User: The target is the bacterial UPF0235 protein ENO80_14580.

Target sequence: MSQWYLKVRLTPRAGRNEVESWDGETLRVRVTAPPAEGQANKACRELLSKALDIPKSAIVLVQGAHSRDKVFRIEQGEPDIVGRFRRQ

Starting binder: QRRERARFERFERLLRELRELLSEAEWSAFMRSFTAMNFSADPEKFLREVKRVAEKAAAKRAAQ

Expert: All structures and effects on binding discussed here are computed, not measured.

User: What do F8M, A36V and A58R do together in the binder?

Expert: Predicted affinity rises sharply, making this mutant the running best. In helix 1, M8 keeps the old contacts with target Q3 and Y5 and also reaches R73. In helix 3, A36 only grazes target E25, whereas V36 makes a backbone hydrogen bond with it and rests against Y5 and K7. Position 58, in helix 4, has no lasting contact either way. Fuller packing probably helps, though no single edit can be credited.

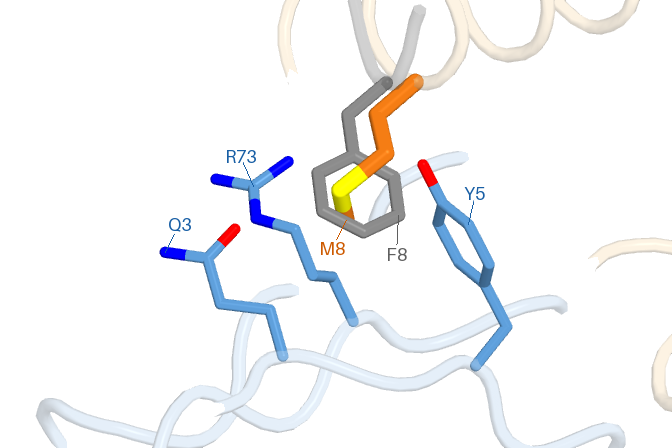
F8M beside target Q3, Y5 and R73, with the old side chain gray, the new one orange and target residues blue. The close-ups each come from a single predicted structure, whose polar contacts are dashed; the description keeps to bonds found in a majority of the models.

User: What about adding T35S?

Expert: It is predicted to boost binding and joins the running best. This loop residue goes from leaning on target E25 to hydrogen bonding with it, perhaps because the smaller serine can aim its hydroxyl more freely.

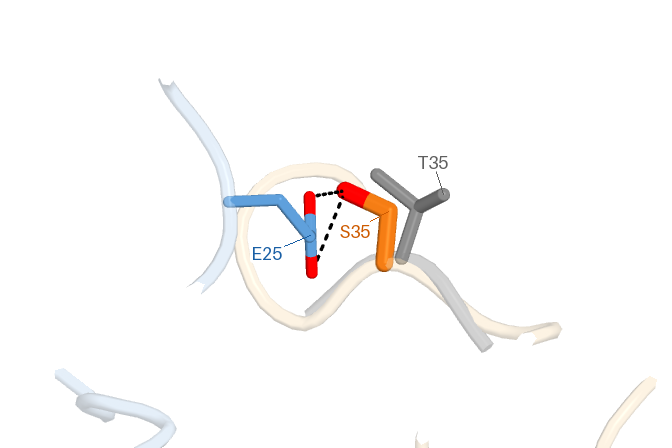
T35S beside target E25.

User: And E24H, in helix 2?

Expert: Predicted affinity falls steeply. E24 touches and hydrogen bonds to target S67, while histidine finds no stable partner. That bond seems worth having despite the like charge of target D69 nearby. Binder R32 also ends up near target R9, a possible repulsion.

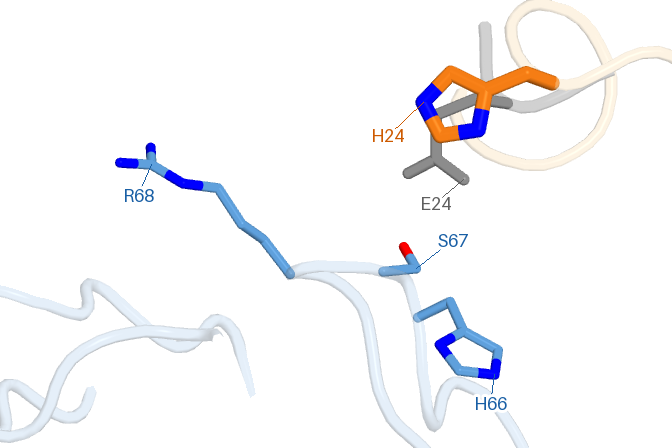
E24H with target H66, S67 and R68.

User: How does E12D fare?

Expert: It is predicted to diminish binding greatly. From helix 1, E12 forms a salt bridge with target R73, hydrogen bonds to Y5 and lies against Y5 and V62. The mutant cannot be placed reliably on the target. Aspartate keeps the charge but, one carbon shorter, may not reach these partners.

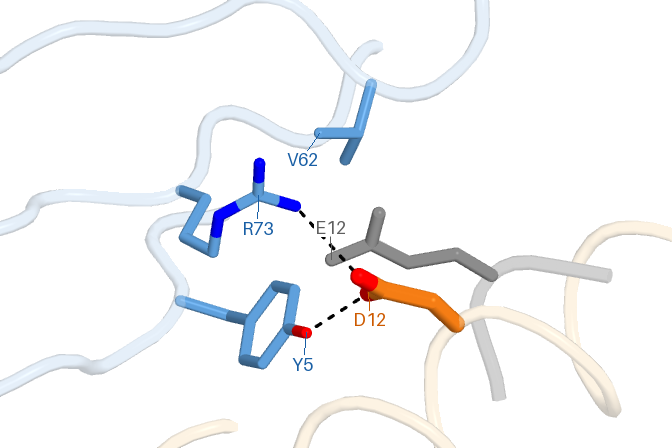
E12D with target Y5, V62 and R73.

User: What happens with Q1R, E12Y and S35A?

Expert: Predicted affinity drops far, and the binding arrangement is uncertain. Binder Q1, in a loop, has no regular contact to lose. Tyrosine, however, cannot form the salt bridge to target R73, and alanine lacks a hydroxyl for target E25. Either loss could contribute.

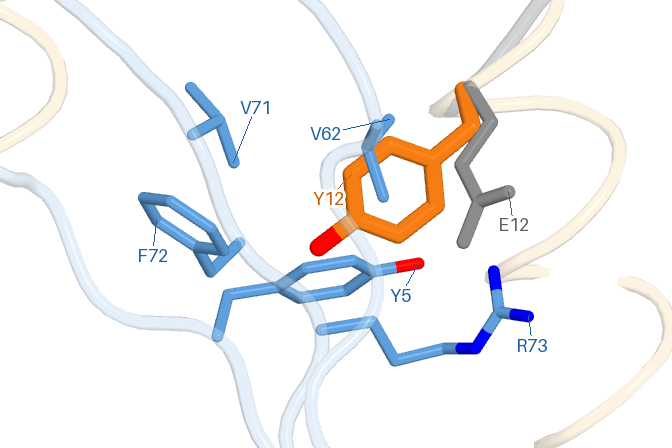
E12Y overlaid on the earlier pose, with target Y5, V62, V71, F72 and R73.

User: And E12K alone?

Expert: Modelled binding is much weaker, with no dependable pose. Lysine would put a positive charge beside target R73, plausibly turning attraction into repulsion.

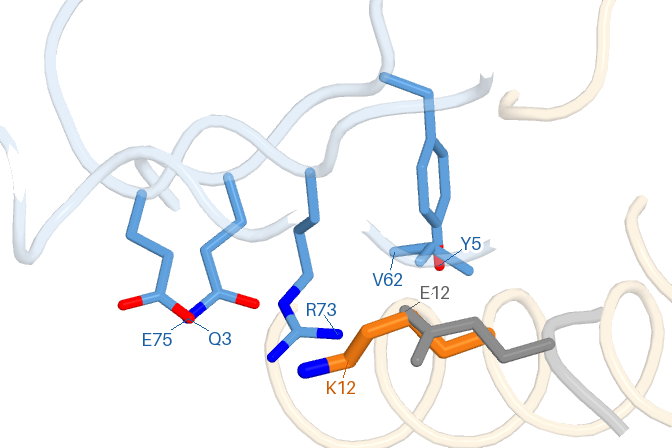
E12K overlaid on the earlier pose, with target Q3, Y5, V62, R73 and E75.

User: What does L15A do?

Expert: It causes a large fall in predicted affinity. L15, in helix 1, nestles against target Q63 and V71. The mutant has no clear placement, and alanine is probably too short to cover that patch.

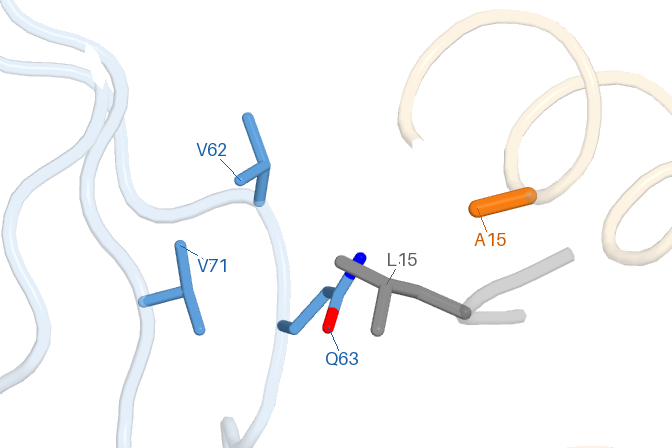
L15A with target V62, Q63 and V71.

User: How about F34K, V36E and M37A?

Expert: Together they are predicted to diminish binding severely, leaving the pose unresolved. In the running best, loop residue F34 and nearby V36 both lie against target K7, while M37 in helix 3 only brushes the target. Lysine at 34 could repel target K7, and glutamate at 36 could repel target E25, but their effects cannot be separated.

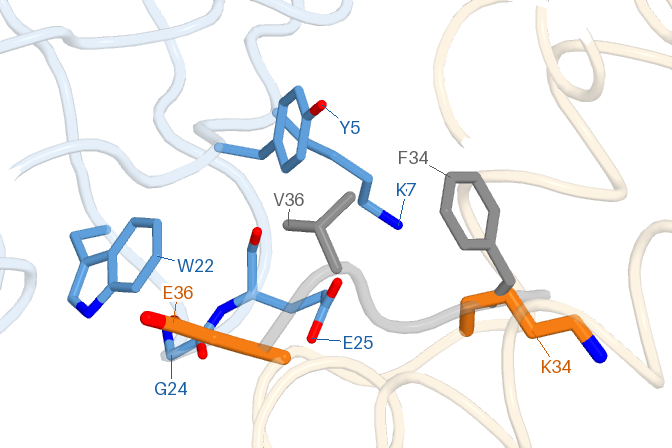
V36E and F34K overlaid on the earlier pose, with target Y5, K7, W22, G24 and E25.

User: What comes of M8E, E12H and F39M?

Expert: Predicted affinity falls heavily, and no trustworthy pose emerges. Binder M8 and E12, along with F39 in helix 3, all press against target Y5. Replacing them at once probably dismantles the packing around that ring, besides giving up the acidic partner for target R73.

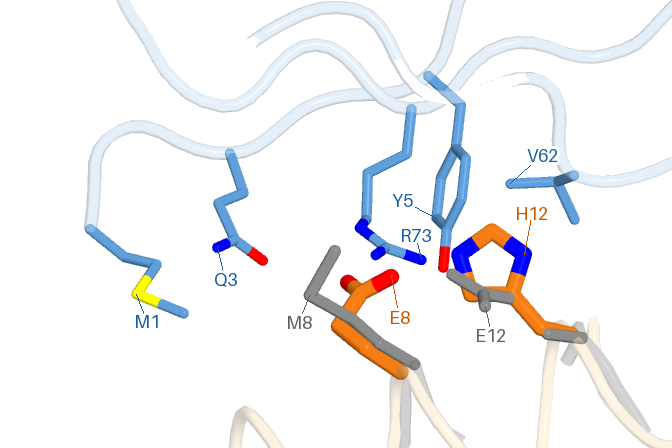
M8E and E12H overlaid on the earlier pose, with target M1, Q3, Y5, V62 and R73.

User: And F34V?

Expert: This edit is predicted to diminish binding. Valine retains the backbone hydrogen bond with target K7 but loses the packing against it, suggesting too little reach. A new contact between binder M37 and target W22 does not make up the difference.

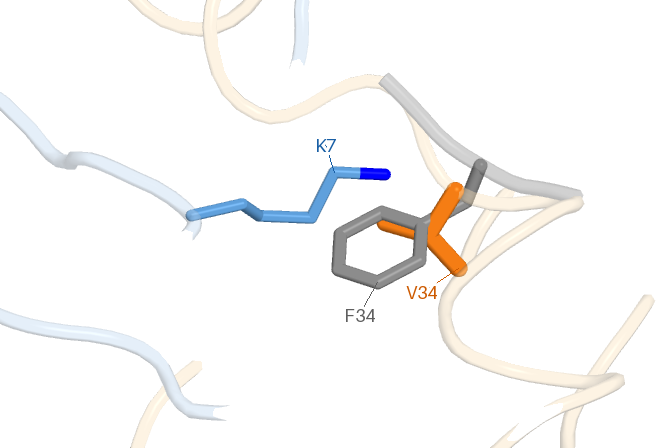
F34V beside target K7.

User: What about E4R, M8T and E24A?

Expert: Predicted affinity is far lower. Position 4, in helix 1, skims target M1 and Q3 before and after. T8 trades methionine's broad contact with target Q3, Y5 and R73 for a hydrogen bond to Q3, and A24 lets go of target S67. Binder W27 also loses its bond to the target D69 backbone, and M31 its contact with target K70, although M37 gains target W4 and W22. The damage may therefore be spread across the interface.

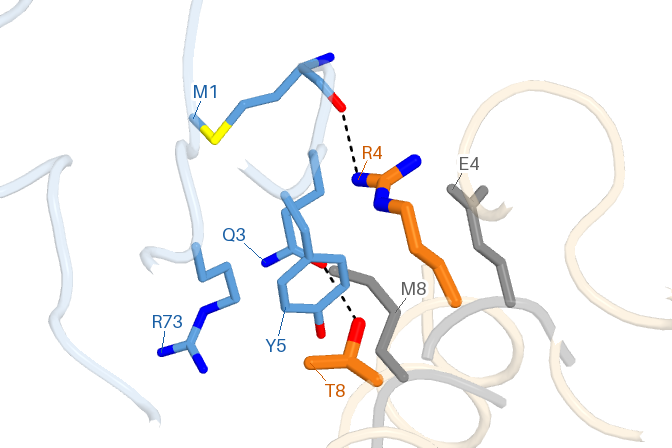
M8T and E4R with target M1, Q3, Y5 and R73.

User: How does W27K compare?

Expert: Expected binding weakens greatly. W27, in helix 2, lies against target Q63 and hydrogen bonds to the D69 backbone. Flexible lysine likely cannot replace a flat ring carrying a fixed hydrogen bond donor, though the mutant's placement is too uncertain to show this.

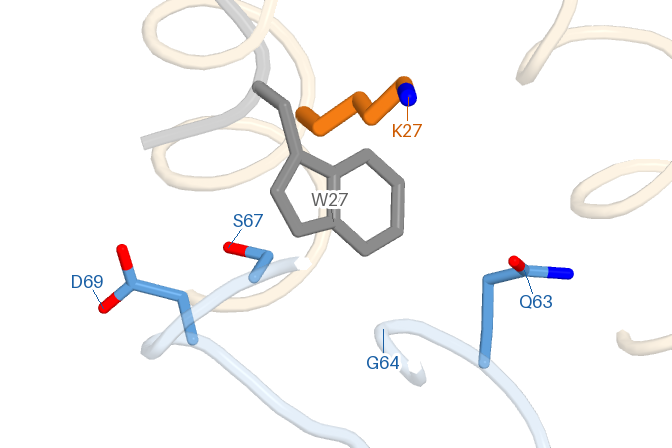
W27K overlaid on the earlier pose, with target Q63, G64, S67 and D69.

User: What is the effect of R19D?

Expert: Predicted affinity falls. This helix 1 position still touches target Q63 and even gains a hydrogen bond to it, so the contacts do not explain the decline.

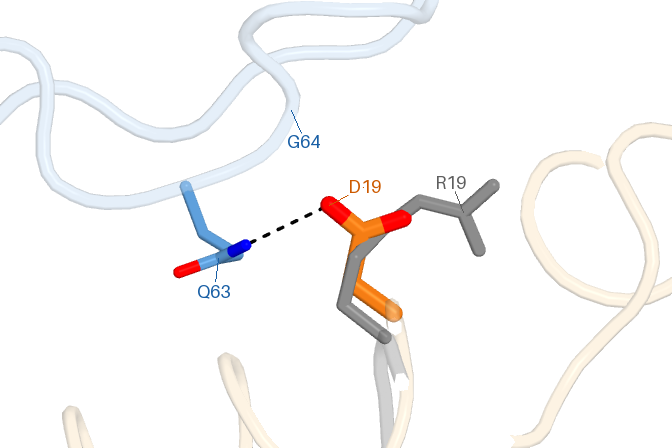
R19D with target Q63 and G64.

User: And E24Y?

Expert: It is predicted to diminish binding sharply. Tyrosine only grazes target H66 and S67, and the S67 hydrogen bond is gone, as with histidine and alanine. Other contacts shift too. Binder L15 exchanges packing against target V71 for a backbone bond with Q63, and binder R19 leaves Q63. Binder W27 meets target G64 and S67 but loses its D69 backbone bond. E24 may help hold this end of the binder in position.

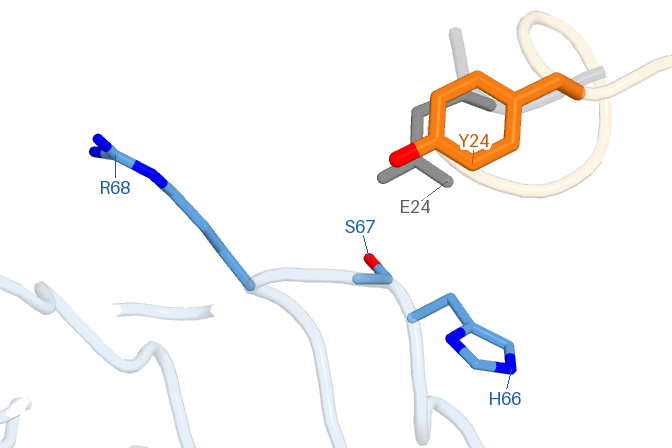
E24Y with target H66, S67 and R68.

User: What do L15E, M31D and S35G give?

Expert: They give a steep fall in predicted affinity, with no reliable docking. M31, in helix 2, sits against target K7, D69, K70 and V71 and has a backbone bond with K7. Acids at 15 and 31 would crowd nonpolar target V71, and D31 could repel target D69. Glycine also removes the hydroxyl facing target E25. Any of these might matter.

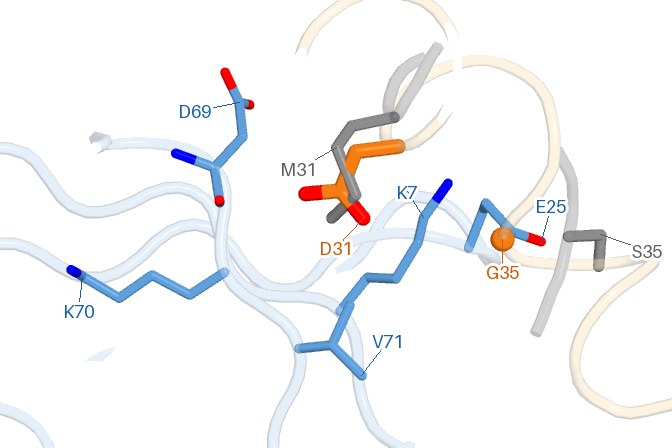
M31D and S35G overlaid on the earlier pose, with target K7, E25, D69, K70 and V71.

User: How about F34L?

Expert: Predicted affinity rises, and this mutant becomes the running best. Like phenylalanine, and unlike valine, leucine keeps both the packing and the backbone bond with target K7. It may fit lysine's hydrocarbon stem better, but the unchanged contacts leave the gain unexplained.

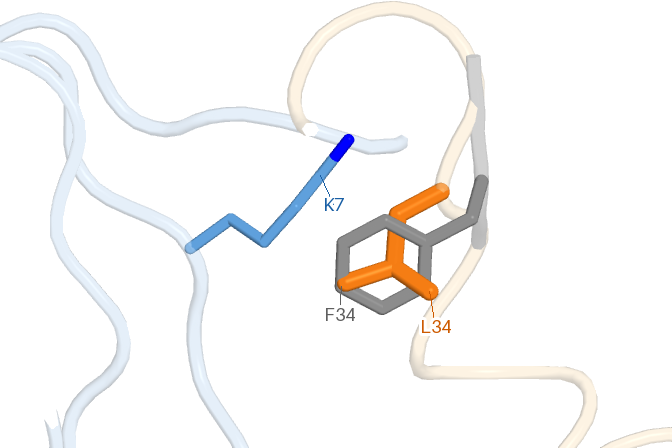
F34L beside target K7.

User: What happens with E4L, E9R and S23T?

Expert: The combination is predicted to diminish binding. E4 rests against target M1 in the running best, and leucine loses that contact. Positions 9, in helix 1, and 23, in a loop, have no persistent target contact before or after, while binder E12 gains packing against target R73. Losing the M1 contact or shifting the charge of helix 1 might be responsible.

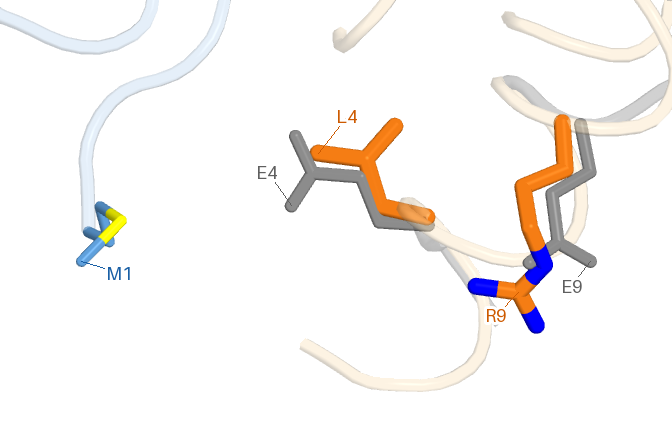
E4L and E9R with target M1.

User: Which design is best overall?

Expert: The one carrying F8M, F34L, T35S, V36 from A36V, and A58R. Its predicted affinity is far above the starting binder's, and its interface is modelled with confidence.

Final binder: QRRERARMERFERLLRELRELLSEAEWSAFMRSLSVMNFSADPEKFLREVKRVAEKARAKRAAQ

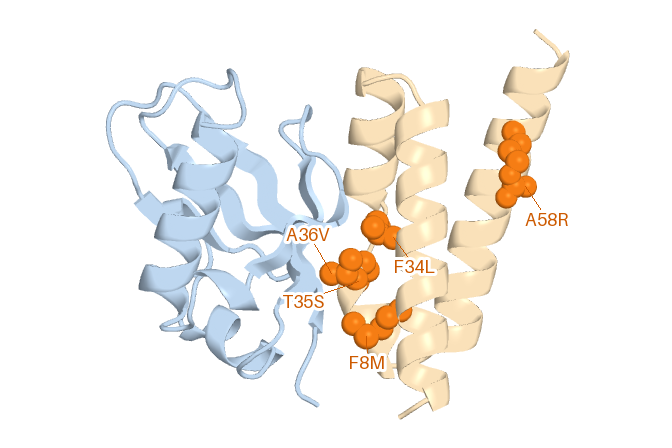
The whole final complex, with the target pale blue, the binder pale orange and side chains that differ from the start as orange spheres.

User: What does this target want from a binder?

Expert: The predictions favor nonpolar side chains covering the target's strands. Binder M8, F11, V36 and F39 surround target Y5, while L15 and W27 meet target Q63, and M31 spans target K7 and D69 to V71. At 34, beside target K7, leucine is preferred to phenylalanine, and both to valine. Single edits support the choices at 15, 27 and 34. Evidence for 8, 31, 36 and 39 comes from combined edits, and F11 is untested.

Around that packing, the predictions favor specific polar groups: glutamate at 12 for target Y5 and R73, glutamate at 24 for target S67, and serine at 35 for target E25. They also prefer arginine to aspartate at 19. They disfavor shortening E12 or reversing its charge, giving up the hydrogen bond from E24, trimming L15, and putting charges into the nonpolar face.